The target is a bacterial protein of the isocitrate lyase/phosphoenolpyruvate mutase family.

Target sequence: MNANPFASAILSKPGLLRIPNAWDAASARRVVSAGAPLLATTSAGVSWSLGLSDGEALTATQAIQRTIEIRRVCPGTPLSVDIERGYSSSPSDVADLVDALVLAGVSSINIEDGHDTPAALASKIAAIRSRHDRSSLFINARTDVYLLGLAASGGRASEAISRALTYTDAGCDGLFVPGVTDAGEIEAIATSIAVPLNVMALPGLPGIKELEKLGVRRLTAGPGLAIAAYARCEELAGEFMSGNLNGLWAARVDFATMNA

Starting nanobody, numbered sequentially along the chain: QVQLVESGGGLVQAGGSLRLSCAASGSISGINFKGWYRQAPGKERELVAAITSSGRTIYADSVKGRFTISRDNAKNTVYLQMNSLKPEDTAVYYCNFVNNDRSGSSWGSYFYWGKGTPVTVSS

All structures and binding outcomes here are computed predictions, and none comes from an experiment.

## Position 32

What does phenylalanine in place of the binder's Asn32, in CDR1, do? Predicted affinity falls sharply. Asn32 rests against the target's Thr191, but the variant cannot be placed reliably on the target. The ring may be too bulky here, and the starting design stays the parent.

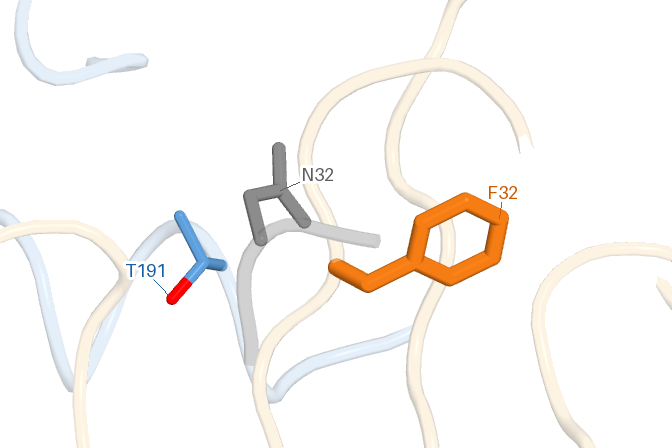
Phenylalanine in place of Asn32 near Thr191, overlaid on the parent's pose, with the old side chain gray, the new orange and the target blue. In every panel, a dashed line is a polar contact in that particular model; the text counts only contacts that most of the models share.

## Position 52

How does histidine fare in place of Thr52, in CDR2? The variant is a much poorer predicted binder. The small threonine lies against the target's Glu187 and Ala188, while histidine leaves the binding pose uncertain. A rigid ring probably fits badly against this helix.

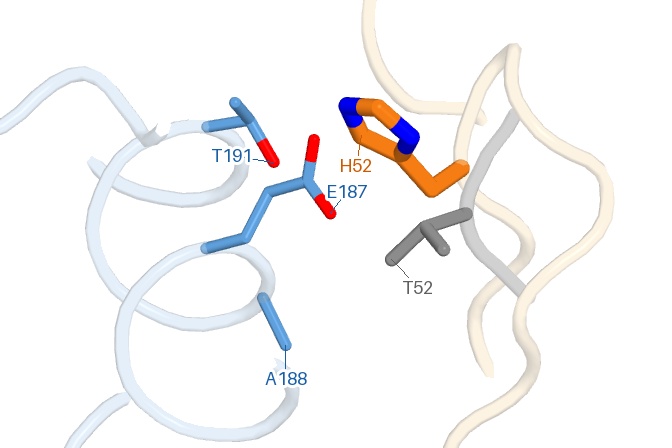
Histidine in place of Thr52, with the target's Glu187, Ala188 and Thr191.

## Positions 100 and 111

What about two CDR3 swaps, histidine in place of Asn100 and glycine in place of Phe111? Predicted affinity decreases. Residue 100 still touches the target's Thr191, but its hydrogen bond moves from that residue's backbone to Ala190's. Glycine, having no side chain, gives up phenylalanine's contact with the target's Ser192, Ile193 and Ala194. That loss may outweigh a new bond from the binder's Arg102 to the target's Lys213 backbone.

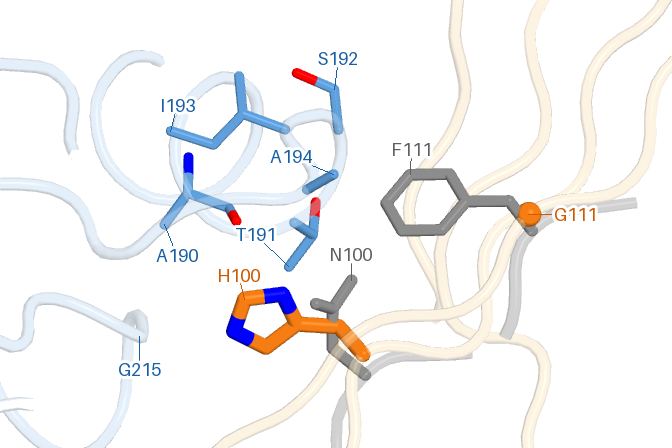
Histidine in place of Asn100 and glycine in place of Phe111, with target residues including Ala190 through Ala194.

## Positions 100 and 109

And if histidine in place of Asn100 comes with alanine in place of Ser109? Predicted affinity rises, and this variant becomes the parent. Histidine keeps asparagine's hydrogen bond to the target's Thr191 backbone and also reaches the backbone of Ala190 and Ile193. Ala109 grazes the target's Ile193 and Ala194, where serine had no lasting contact. Either swap could be helping, and the result suggests that glycine caused the previous decrease.

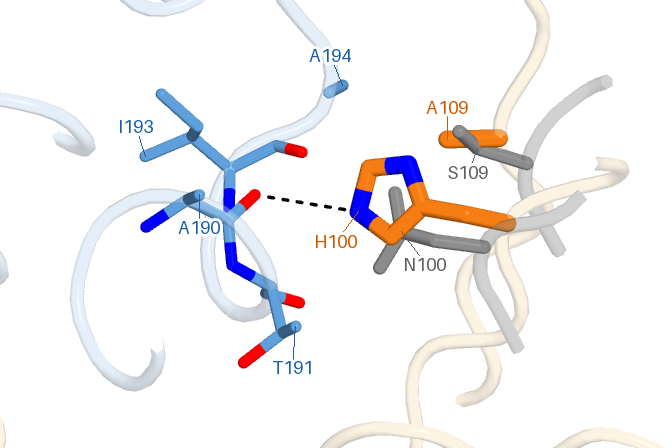
Histidine in place of Asn100 and alanine in place of Ser109, with the target's Ala190, Thr191, Ile193 and Ala194.

## Position 103

Does arginine in place of Ser103, in CDR3, make a difference? Predicted affinity is essentially unchanged. Neither side chain holds a contact with the target, so the added charge apparently has no partner. The parent stays.

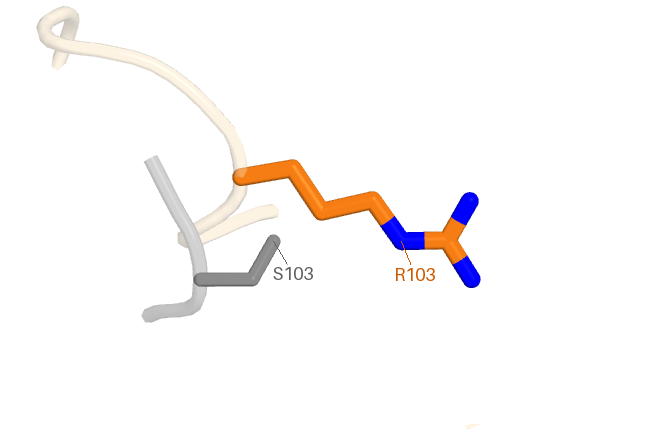
Arginine in place of Ser103, with no target residue near enough to draw.

## Positions 59 and 105

What follows from aspartate in place of Tyr59, in CDR2, and proline in place of Ser105, in CDR3? Predicted affinity holds about level, and neither swap is kept. Before and after, residue 59 only brushes the target's Gly154, Gly155 and Ser158, and residue 105 its Ser12 and Lys13. The binder's Thr52 gains a hydrogen bond to Glu187, and its Lys64 meets Gly154, to no evident benefit.

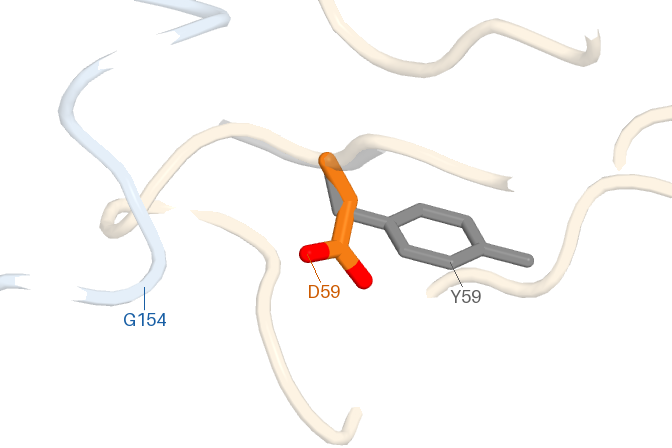
Aspartate in place of Tyr59, with the target's Gly154.

## Positions 52 and 103

Suppose isoleucine goes in place of Thr52, with arginine in place of Ser103? This is a better predicted binder, and it becomes the parent. Arg103 still touches nothing steadily and was neutral alone, which points to Ile52. Isoleucine branches as threonine does and meets the same Glu187 and Ala188 on the target, perhaps covering them with more nonpolar surface. The contacts alone don't explain the gain, since the binder's Ser54 even loses its hydrogen bond to Glu187.

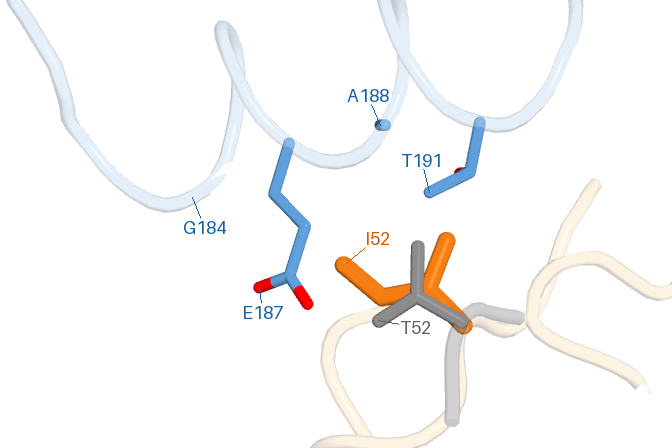
Isoleucine in place of Thr52, with the target's Gly184, Glu187, Ala188 and Thr191.

## Positions 52 and 107

How about histidine in place of Ile52, with serine in place of Trp107 in CDR3? Predicted affinity falls steeply, and no dependable pose emerges. The parent's Trp107 lies against the target's Leu11, Ala194, Val195, Pro196 and Arg217, with a backbone-to-backbone hydrogen bond to Leu11. Serine could hardly cover that largely nonpolar patch, but His52 has already been damaging alone, so serine's share is unknown.

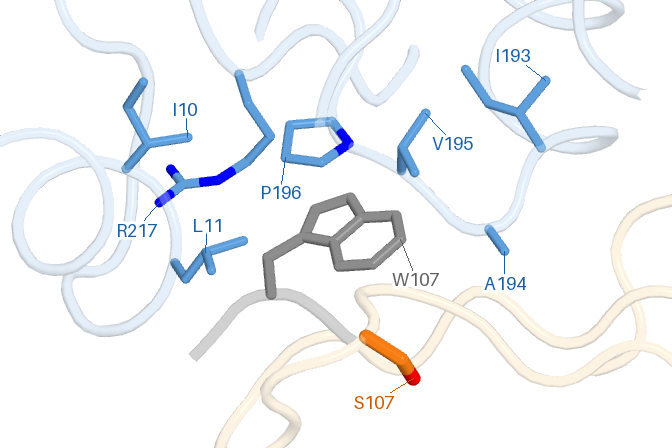
Serine in place of Trp107, overlaid on the parent's pose, with target residues including Leu11, Val195, Pro196 and Arg217.

## Positions 100 and 107

What happens with methionine in place of His100 and tyrosine in place of Trp107? Predicted affinity decreases greatly. Methionine still touches the target's Thr191, but its side chain cannot donate histidine's hydrogen bond. Tyrosine keeps much of the tryptophan's patch, yet loses Ala194 and the backbone bond to Leu11. The binder's Trp113 also leaves the target's Leu165. Both swaps plausibly contribute.

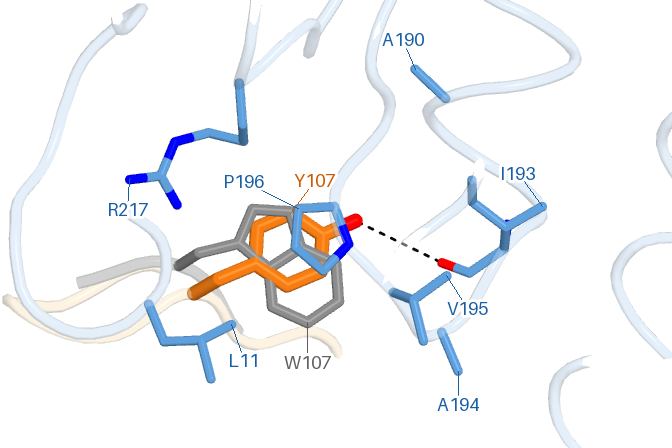
Tyrosine in place of Trp107, with target residues including Leu11, Ala194, Pro196 and Arg217.

## Positions 33 and 56

Where do aspartate in place of Phe33, in CDR1, and glutamine in place of Arg56, in CDR2, lead? To a far poorer predicted binder, whose position on the target is uncertain. In the parent, Phe33 covers the target's Thr191 and Ser192, and Arg56 forms salt bridges with its Asp182 and Glu185. Adding a negative charge and removing a positive one probably suits this acidic neighbourhood badly, though the two effects cannot be separated.

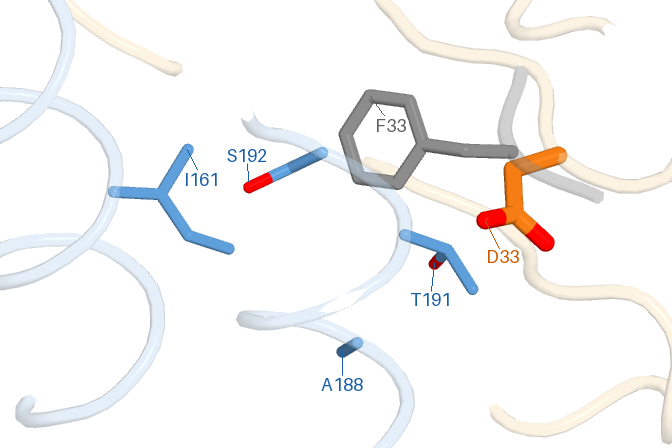
Aspartate in place of Phe33, overlaid on the parent's pose, with the target's Ile161, Ala188, Thr191 and Ser192.

## Position 100

What does phenylalanine in place of His100 bring? Predicted affinity falls a long way, and the variant finds no trustworthy pose. Histidine both touches the target's Thr191 and hydrogen-bonds to its backbone. Phenylalanine's larger ring has no donor, so being aromatic appears not to be enough.

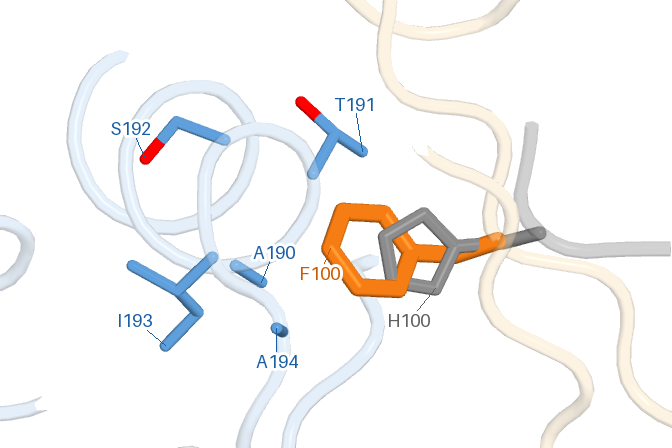
Phenylalanine in place of His100, overlaid on the parent's pose, with the target's Ala190 through Ala194.

## Positions 58 and 106

What comes of leucine in place of Ile58, in CDR2, and arginine in place of Ser106, in CDR3? Predicted affinity decreases sharply. Isoleucine meets the target's Ala157, Ser158 and Ala188, whereas leucine, branching farther out, keeps only Ala188. Ser106 sits against the target's Ser12, but the long arginine merely skims Leu11 and Ser12. The fit seems to loosen at both sites.

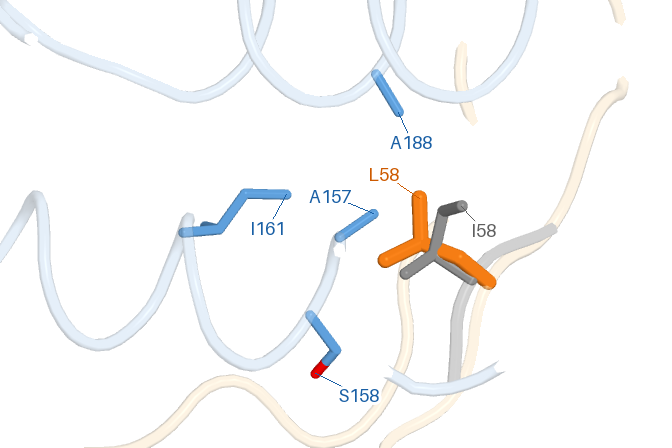
Leucine in place of Ile58, with the target's Ala157, Ser158, Ile161 and Ala188.

## Positions 58 and 107

And leucine in place of Ile58, paired with phenylalanine in place of Trp107? The variant is a poorer predicted binder, though by less than the previous one. Phenylalanine retains the tryptophan's partners and the backbone bond to the target's Leu11, while leucine again loses Ser158. That casts suspicion on Leu58, but the smaller ring may also cost something.

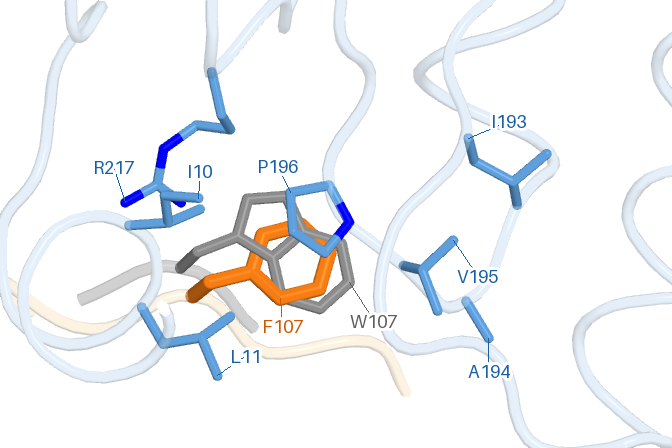
Phenylalanine in place of Trp107, with target residues including Leu11, Ala194, Val195, Pro196 and Arg217.

## Position 52 again

How does tyrosine do in place of Ile52? Predicted affinity falls heavily. Isoleucine's contact with the target's Glu187 and Ala188 gives way to an unresolved pose. Taken with histidine, this suggests too little room for a ring.

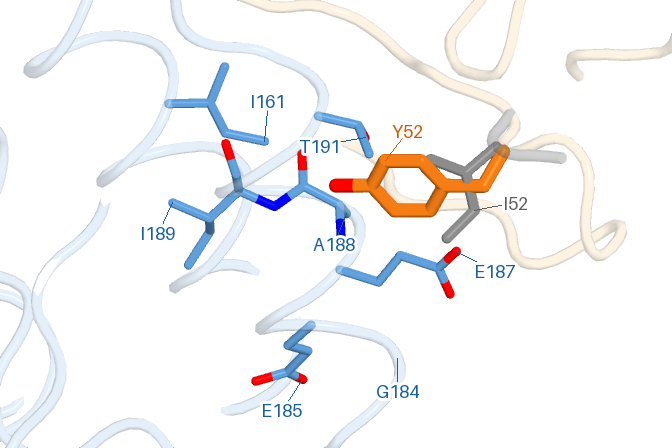
Tyrosine in place of Ile52, overlaid on the parent's pose, with target residues including Glu187, Ala188 and Thr191.

## Position 111

What is the effect of arginine in place of Phe111? Predicted affinity increases, giving a new parent. Phenylalanine lies along the target's Ser192, Ile193 and Ala194. Arginine instead touches Leu165 and hydrogen-bonds to the Ser192 backbone, probably profiting from a long carbon stem with a donor at its tip.

Other contacts adjust too. The binder's Ile52 trades Ala188 for Thr191, its Arg56 bonds to the Gly184 backbone, and its Ile58 gains Ile161. Its Asn32 leaves Thr191, and its Leu47 loses a bond to Ser158.

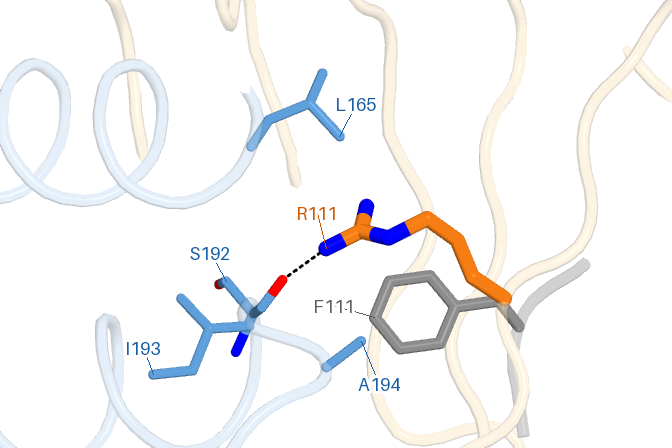
Arginine in place of Phe111, with the target's Leu165, Ser192, Ile193 and Ala194.

## Position 100 again

What if glutamate stands in place of His100? This is a much poorer predicted binder. Histidine now bonds to the backbone of the target's Ala190 and Ile193 and touches Thr191, but glutamate holds no contact. Backbone carbonyls at the end of a helix would likely repel a carboxylate. The pose shifts, and the newly gained contacts of the binder's Ile52, Arg56 and Ile58 disappear.

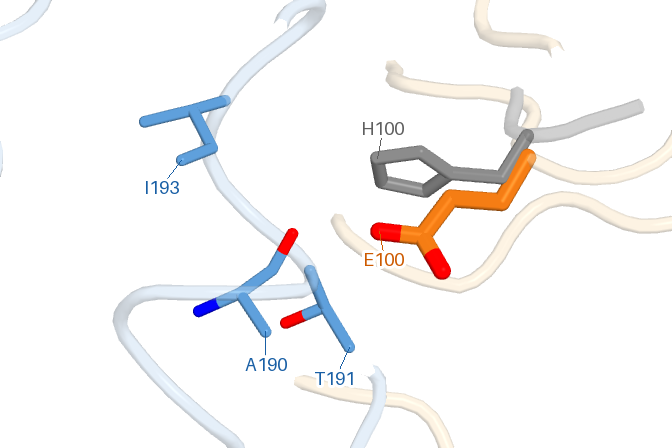
Glutamate in place of His100, with the target's Ala190, Thr191 and Ile193.

## Positions 52 and 56

What about glutamine in place of Ile52 and methionine in place of Arg56? Predicted affinity falls, so the parent stays. Glutamine only brushes the target's Glu187 and Thr191, where isoleucine sits firmly. Methionine loses arginine's hydrogen bond to the Gly184 backbone and scarcely reaches that residue. The binder's Ile58 also lets go of Ile161. Either swap could be responsible.

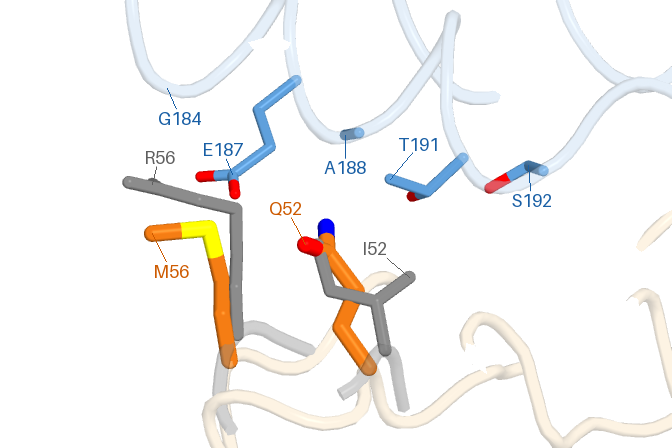
Glutamine in place of Ile52 and methionine in place of Arg56, with target residues including Gly184, Glu187 and Thr191.

## What the predictions favor

The best design carries Ile52, His100, Arg103, Ala109 and Arg111. It is a far better predicted binder than the start, with a confidently modelled interface.

Final sequence: QVQLVESGGGLVQAGGSLRLSCAASGSISGINFKGWYRQAPGKERELVAAIISSGRTIYADSVKGRFTISRDNAKNTVYLQMNSLKPEDTAVYYCNFVNHDRRGSSWGAYRYWGKGTPVTVSS

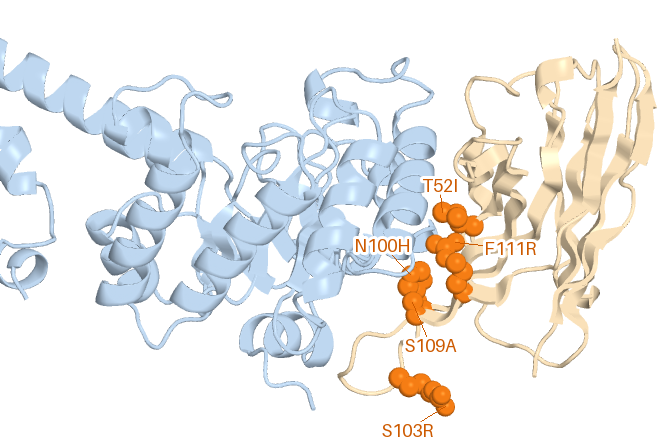
The final complex, with the target pale blue, the binder pale orange and side chains that differ from the start as orange spheres.

The predictions favor hydrogen-bond donors facing the target's backbone from Ala190 to Ile193, namely histidine at binder position 100 and arginine at 111. Along the target's Gly184 to Thr191, they favor a compact, branched side chain at 52, ideally isoleucine. On evidence from paired swaps only, they also favor keeping Phe33, Arg56, Ser106, Ile58 against the target's Ser158 and Ile161, and a large aromatic at 107 over its Leu11 and Pro196. The binder's framework residues Tyr37, Arg45, Leu47 and Trp113 cover the target's Ile161 and Leu165, but are untested.

Positions 59, 103 and 105 appear tolerant. The clearest things to avoid are phenylalanine at 32, rings at 52, and phenylalanine or glutamate at 100.